# Designing a minibinder against a Prevotellaceae acyltransferase

The target was an acyltransferase from Prevotellaceae, possibly a single domain of the enzyme.

Target sequence: MRLIGIKIGKNAHIGANVTITMNCVLLTHYLTPHKDGNLTYDTGKLTIGNDVFIGANSVIATPVTIGDNVVIAAGSVVTRNIPSNCLVGGVPARVLRNFVVDK

Starting binder, 91 residues: SNDDEDERLIKFLVRSFRQALGDERAAGLILSLFRAVRNRDPRRARRVARRLKRRLRGDPDVFRMVIATALDFADAETLAEARRIFEAVLQ

Modelled complex:
Amino acid sequence: MRLIGIKIGKNAHIGANVTITMNCVLLTHYLTPHKDGNLTYDTGKLTIGNDVFIGANSVIATPVTIGDNVVIAAGSVVTRNIPSNCLVGGVPARVLRNFVVDK
Amino acid sequence: SNDDEDERLIKFLVRSFRQALGDERAAGLILSLFRAVRNRDPRRARRVARRLKRRLRGDPDVFRMVIATALDFADAETLAEARRIFEAVLQ
């Protein structure tokens, strides 16, 4: 299986105040294995909203939608869409906490 | 400059952790931790990390996330020492 690096503009939309730290891999394509042993390239759209932090050594392993106000822990592997307003982490990544609305 | 961008990022992250935890004292400790790492103060970083471990004992995944995030503020000269300190605090 071959991992594909970041491609900005065509297959990715990244909002304001997005921090992608060291050694992150963000994929906008993926390989689909089939029962006959063949692989195909499929193109998806990576969308990252505003005010997002992606911790070091994280992998966005498939084109996903990441909302606004999201912190992704270092070393996370993101395989699914991430809602807005949360902390996310792990392999595979999961929501650790939703943000509490301040008064 | 890098210091200005680091401070803006620190404030964003501390606000995010405050919103996640609902805990102003924990947020204050997280701020102190990030600043201690950025300012190359490993003894203070260790002390604050241990206080934060106790404060976040009910949220070990969040504590580990904070520790890993703090390493993003270490420079090349201090990264290895900061990592060793935090590994000791984690276990």
């Amino acid at each position: 299986m071959r991992l594909i690096g970041i491609k900005i503009g065509k297959n990715a939309h990244i909002g304001a105040n997005v921090t992608i730290t060291m050694n992150c891999v963000l994929l906008t394509h993926y390989l689909t294995p089939h029962k006959d042993g063949n692989l195909t390239y499929d193109t998806g759209k990576l969308t990252i909203g505003n005010d997002v932090f992606i911790g070091a050594n994280s992998v966005i392993a498939t084109p996903v939608t990441i909302g606004d106000n999201v912190v992704i822990a270092a070393g996370s592997v993101v395989t699914r869409n991430i809602p807005s307003n949360c902390l996310v982490g792990g392999v595979p990544a999961r929501v650790l906490r939703n943000f509490v609305v301040d008064k | 400059s890098n210091d200005d961008e680091d401070e803006r990022l620190i404030k964003f992250l501390v606000r995010s952790f405050r919103q996640a935890l609902g805990d102003e004292r924990a947020a204050g400790l997280i701020l102190s931790l990030f600043r201690a790492v950025r300012n190359r103060d490993p003894r203070r970083a260790r002390r604050v990390a241990r206080r934060l471990k106790r404060r976040l004992r009910g949220d070990p995944d969040v504590f580990r996330m904070v520790i890993a995030t703090a390493l993003d503020f270490a420079d090349a000269e201090t990264l290895a020492e900061a990592r060793r300190i935090f590994e000791a605090v984690l276990q």

The site combined nonpolar strand residues of the target, including Phe53, Val71 and Leu87, with loop residues such as Asp51 and Phe99. The binder met it mainly through helices 1 and 4. Each variant was made from the running best and compared with it. Every structure and binding outcome here came from computation, not experiment.

## 1. Ser16Met

Ser16, in binder helix 1, rested against the target's Phe99. Predicted affinity showed a large improvement over the starting design.

Met16 kept that contact and reached the target's Asn69, Val70 and Val71, although binder Phe12 lost touch with Val71. The long, flexible, nonpolar side chain probably covered surface that serine could not reach. The mutation was carried forward.

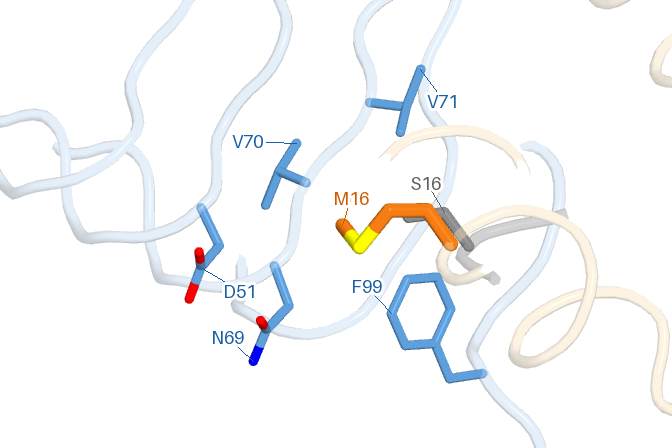
Ser16Met near Asn69, Val70, Val71 and Phe99, with the old side chain gray, the new one orange and target residues blue. The close-ups each come from a single predicted structure, whose polar contacts are dashed; the text counts only contacts that most of the models share.

## 2. Val62Trp

Val62, in helix 4, lay against the target's Leu87. Carrying Val62Trp, the binder was predicted to interact far more weakly than the running best.

No reliable bound structure emerged. Tryptophan's rigid double ring may have been too large for the space, and valine stayed.

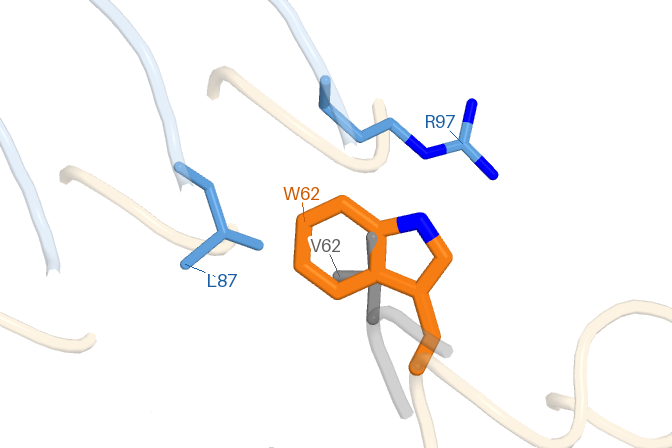
Val62Trp beside the target's Leu87 and Arg97.

## 3. Ala68Met

Ala68, in helix 4, only grazed the target's Ala74. Compared with the running best, this variant was predicted to bind better.

Met68 also just brushed Ala74, so the contacts did not explain the gain. The mutation was kept.

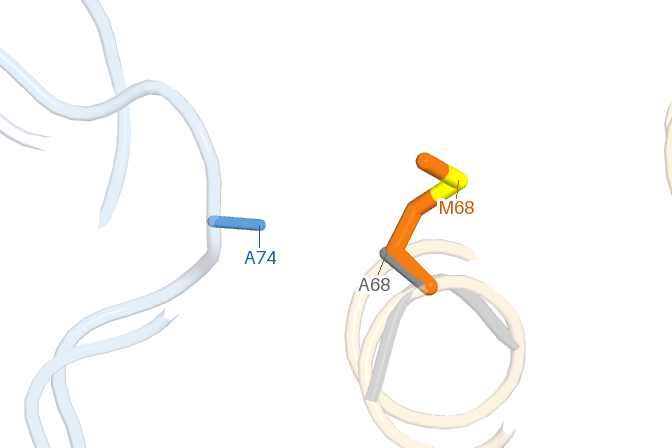
Ala68Met beside the target's Ala74.

## 4. Met65Ile

Met65, in helix 4, nestled against the target's Val71, Ile72, Ala73 and Leu87. Predicted affinity declined steeply from the running best.

The binder could not be placed with confidence. Isoleucine is also hydrophobic, but it is shorter and branches near the backbone, so it probably could not follow this surface as methionine did.

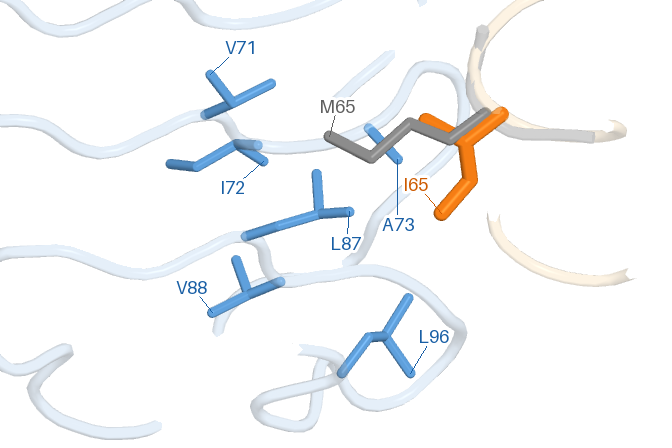
Met65Ile near the target's Val71, Ile72, Ala73 and Leu87.

## 5. Gln19Pro

Gln19, in helix 1, leaned on the target's Phe99 and formed a backbone-to-backbone hydrogen bond with Val100. With proline there, the modelled interaction was much weaker than that of the running best.

The docking became uncertain. Proline lacks an amide hydrogen and disrupts helices, so it likely distorted the backbone that paired with the target.

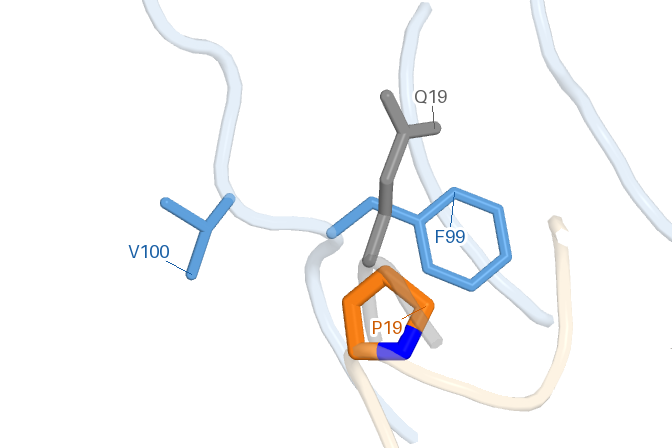
Gln19Pro beside the target's Phe99 and Val100.

## 6. Arg15His

Arg15, in helix 1, made only glancing contact with the target's Asp51. The variant's predicted binding was judged far worse than that of the running best.

His15 had no persistent contact with the target. Losing a positive charge near Asp51 may have mattered, but so faint a contact hardly explained so large a drop.

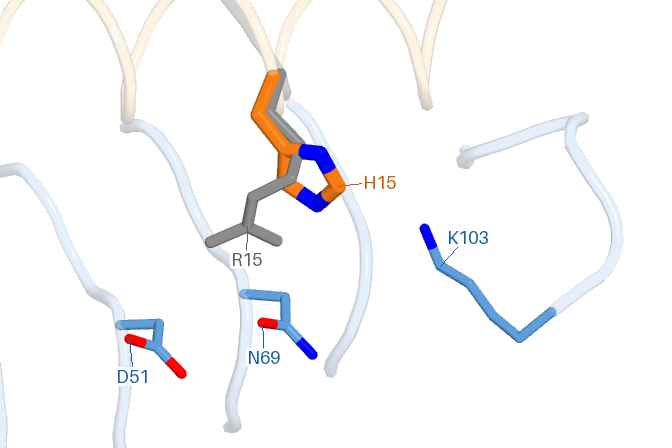
Arg15His near the target's Asp51, Asn69 and Lys103.

## 7. Leu13Val

Leu13, in helix 1, sat against the target's Phe53 and Val71. Computed affinity fell far below that of the running best.

No dependable binding mode was found. Valine is shorter and less suited to helices, and it probably left a gap over this hydrophobic patch.

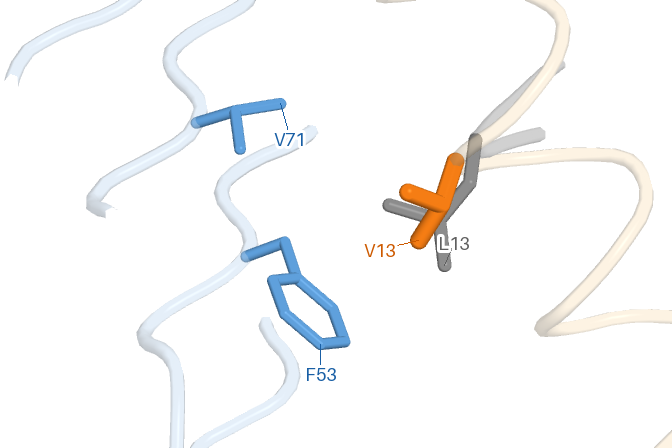
Leu13Val beside the target's Phe53 and Val71.

## 8. Phe17Ile

Phe17, in helix 1, contacted the target's Leu87. Carrying isoleucine instead, the binder was expected to hold the target much more weakly than the running best did.

Its placement was unresolved. The broad aromatic ring may have been needed to cover Leu87 or to support the binder's own fold.

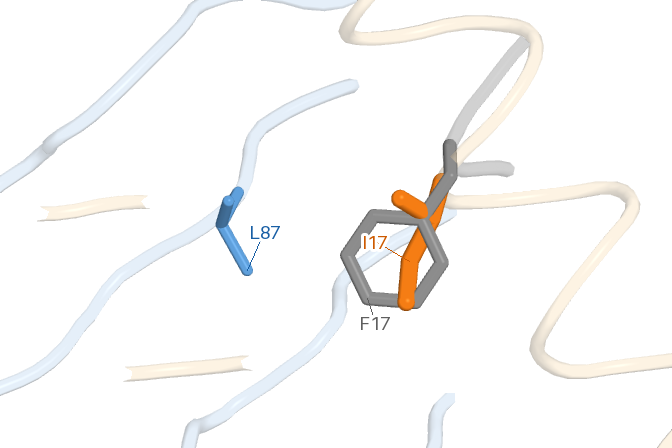
Phe17Ile beside the target's Leu87.

## 9. Phe12Arg + Met65Phe

Binder Phe12 lay against the target's Asp51, and Met65 covered Val71, Ile72, Ala73 and Leu87. Against the running best, predicted binding was far worse.

No convincing complex formed in the model. Arginine might have complemented Asp51, while a rigid ring at position 65 might have crowded the target, but the two effects could not be separated.

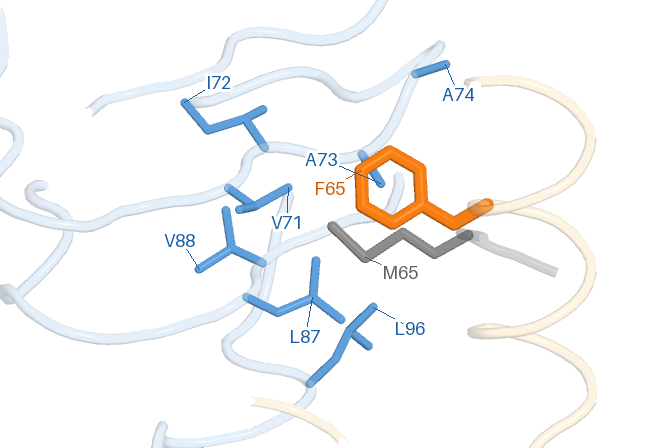
Met65Phe near the target's Val71, Ile72, Ala73 and Leu87.

## 10. Val62Trp

This mutation returned in a binder that now carried Met68, where Val62 touched both Leu87 and Arg97 of the target. Predicted affinity declined sharply from the running best.

Once more the bound position was uncertain, consistent with too little room for tryptophan in either background.

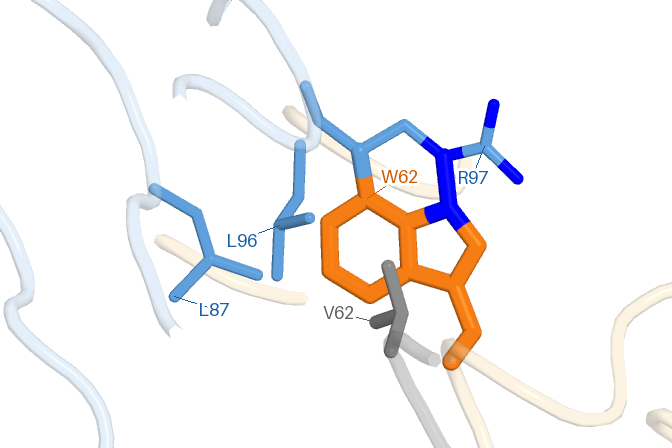
Val62Trp near the target's Leu87, Leu96 and Arg97.

## 11. Met16Asp + Gly22Ser

Binder Met16 contacted the target's Asn69, Val71 and Phe99, while Gly22, in a loop, skimmed Val100. Together the mutations gave a much weaker modelled interaction than the running best.

No trustworthy pose remained. Burying a charged aspartate against nonpolar residues is usually costly, although losing glycine's flexibility could also have contributed.

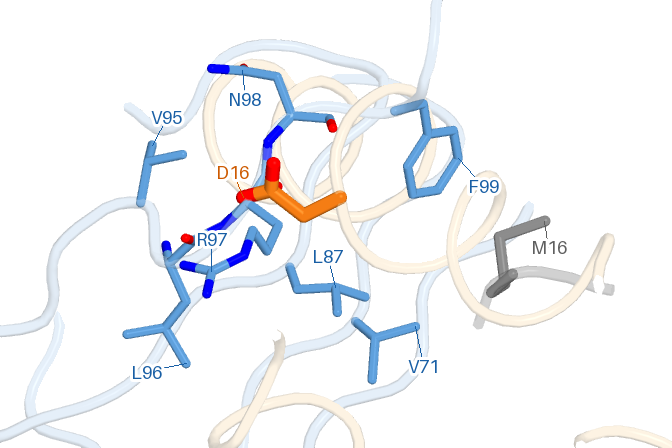
Met16Asp near the target's Val71, Leu87 and Phe99, with the variant superimposed on the earlier design's pose.

## 12. Leu13Met + Asp72Glu

Binder Leu13 rested on the target's Phe53 and Val71, and Asp72, in helix 4, lightly touched Thr21, Phe53 and Ala56. The variant was predicted to bind far worse than the running best.

It could not be docked reliably. Both mutations preserved chemical character while altering shape near Phe53, and this variant alone could not show which was responsible.

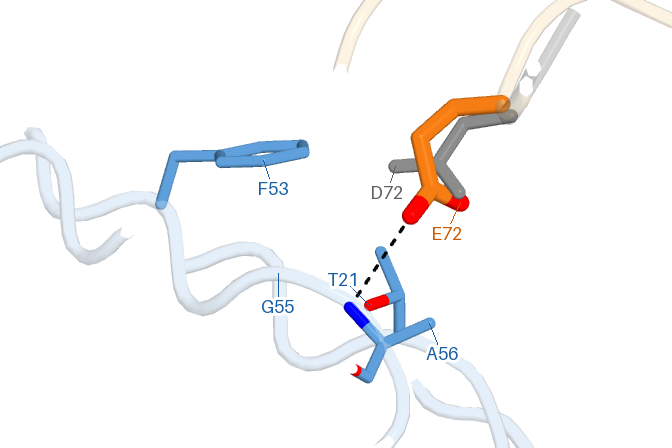
Asp72Glu near the target's Thr21, Phe53, Gly55 and Ala56.

## 13. Asp72Glu

Here Asp72, at the fringe of the target's Thr21, Phe53 and Ala56, was mutated alone. Predicted affinity improved over the running best.

Glu72 settled against Thr21 and Phe53 and hydrogen-bonded to the backbone of Ala56. Its extra methylene apparently supplied the reach that aspartate lacked, and it was carried forward. This also implicated Leu13Met, alone or in combination, in the previous loss, suggesting that position 13 needed leucine's particular shape.

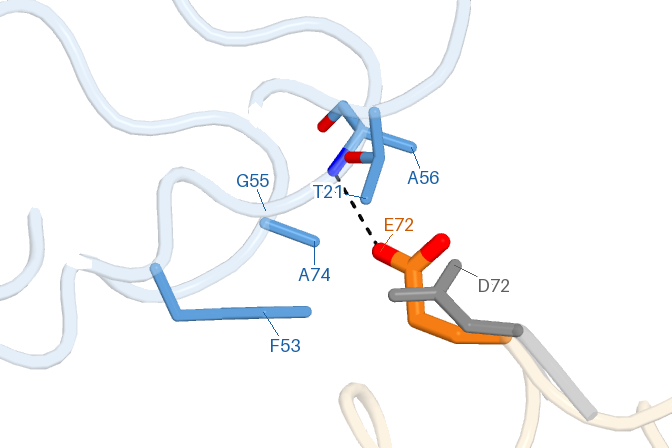
Asp72Glu near the target's Thr21, Phe53, Ala56 and Ala74.

## 14. Gln19Arg + Gly58Asn

Binder Gln19 touched the target's Phe99 and paired with the backbone of Val100, whereas Gly58, in a loop, had no lasting target contact. Carrying both mutations, the binder was predicted to interact more strongly than the running best.

Arg19 kept the old contacts and extended along the target's Val101, Asp102 and Lys103. It added a backbone-to-backbone hydrogen bond with Val101 and a hydrogen bond to the backbone of Asp102, while Asn58 still made no stable contact. Arginine's length and hydrogen-bond donors offered a plausible explanation, but neither mutation was tested alone. Both were kept.

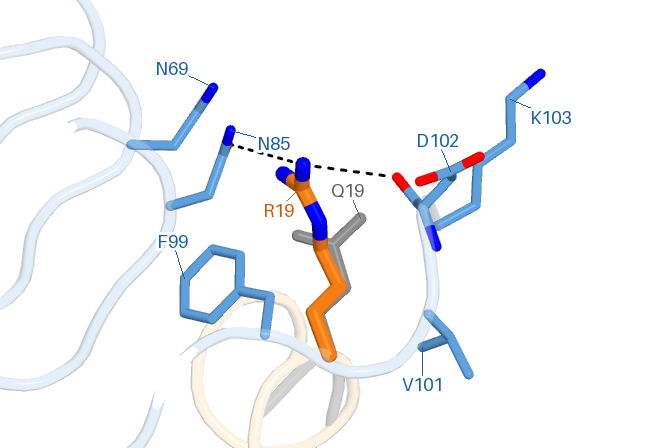
Gln19Arg near the target's Phe99, Val101, Asp102 and Lys103.

## 15. Phe12Lys + Leu21Gln

In helix 1, Phe12 met the target's Asp51 and Leu21 brushed Val100. Computed binding was judged far worse than that of the running best.

The model gave no credible complex. As in variant 9, a positive residue facing Asp51 accompanied a large loss, perhaps because the ring's packing mattered more than charge. Both variants carried a second mutation, however, so that remained tentative.

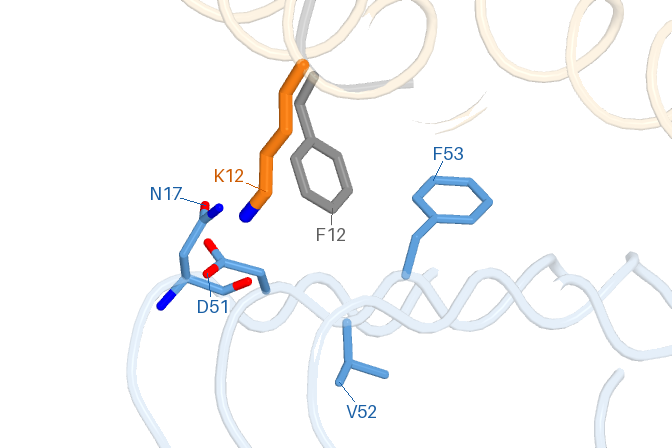
Phe12Lys near the target's Asn17, Asp51 and Phe53, with the variant superimposed on the earlier design's pose.

## 16. Arg8Glu + Glu72Gly

Arg8, in helix 1, hydrogen-bonded to the target's Asn17, while binder Glu72 engaged Thr21, Phe53 and the Ala56 backbone. Predicted affinity dropped far below the running best.

The binding mode was left undefined. Glu8 reversed a charge, and Gly72 removed a contacting side chain and may have loosened helix 4. Either could have caused the loss.

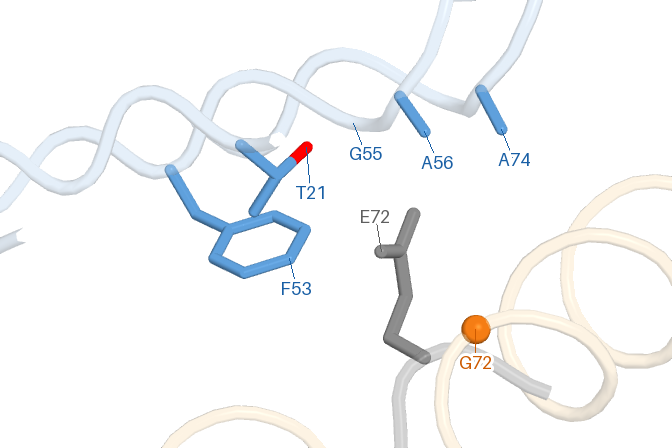
Glu72Gly near the target's Thr21, Phe53 and Ala56.

## 17. Met16Val

Binder Met16 spanned the target's Asn69, Val71 and Phe99. With valine there, the predicted interaction was much weaker than that of the running best.

No secure placement was found. Alongside the serine and aspartate results, this suggested that position 16 needed length as well as nonpolar character.

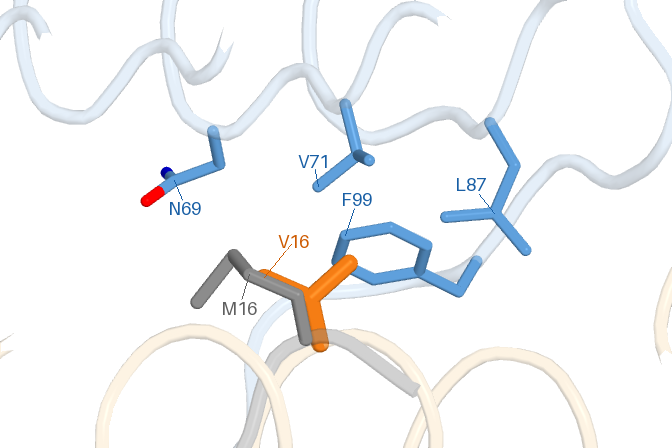
Met16Val near the target's Asn69, Val71, Leu87 and Phe99.

## 18. Val62Leu

Binder Val62 lay against the target's Leu87 and Arg97. The variant's predicted binding was judged about equivalent to that of the running best.

Leu62 kept Arg97 but lost Leu87, and binder Met65 lost its contact with the target's Ile72. The position apparently tolerated a modest enlargement, unlike tryptophan, without profiting from it. Valine was retained.

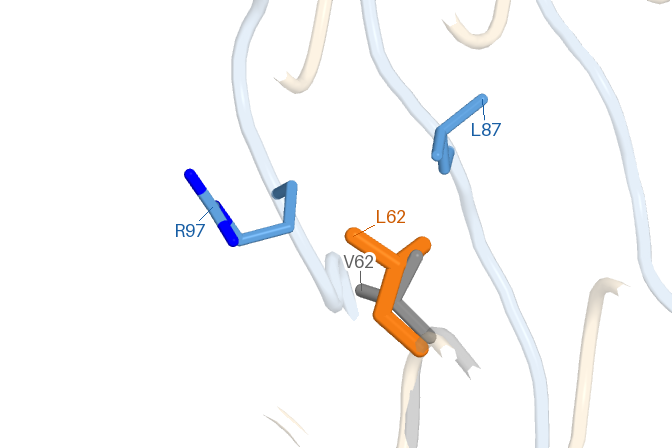
Val62Leu beside the target's Leu87 and Arg97.

## What the predictions favored

The overall best was variant 14, carrying Ser16Met + Gln19Arg + Gly58Asn + Ala68Met + Asp72Glu. It was predicted to bind far better than the starting design, with a confidently modelled interface.

Final sequence: SNDDEDERLIKFLVRMFRRALGDERAAGLILSLFRAVRNRDPRRARRVARRLKRRLRNDPDVFRMVIMTALEFADAETLAEARRIFEAVLQ

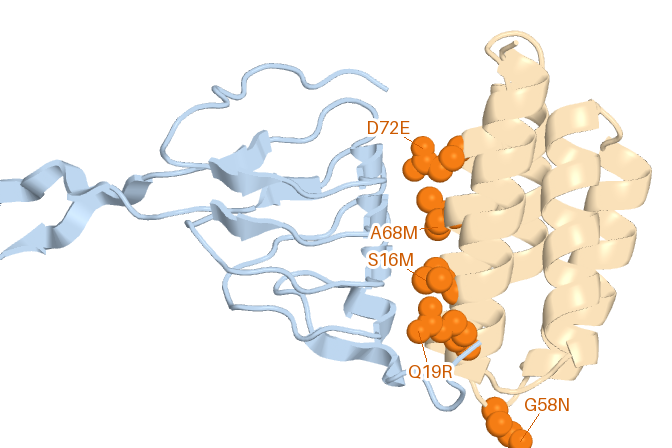
The final complex, with the target pale blue, the binder pale orange and side chains that differ from the start as orange spheres.

The predictions favored closely fitted nonpolar side chains over the target's Phe53, Val71, Leu87 and Phe99. On the binder, this meant leucine at 13, an aromatic ring at 17, long and flexible methionines at 16 and 65, and a modest aliphatic residue at 62. Leu9, Phe12 and Ala20 completed the packing, and methionine was preferred to alanine at 68 for reasons the contacts left unclear.

Around that core, the models favored long polar side chains able to reach the target's backbone: Glu72 at Ala56 and, less certainly, Arg19 along the C-terminal tail. The best design also retained Arg15, the hydrogen bond from Arg8 to the target's Asn17, and the salt bridge from Asp59 to the target's Arg97.

The predictions argued against shorter, beta-branched replacements at binder positions 13, 16, 17 and 65, tryptophan at 62, proline at 19 and histidine at 15. Charges at 12 or 16 and methionine at 13 also looked unfavorable, though they were tried only alongside other mutations.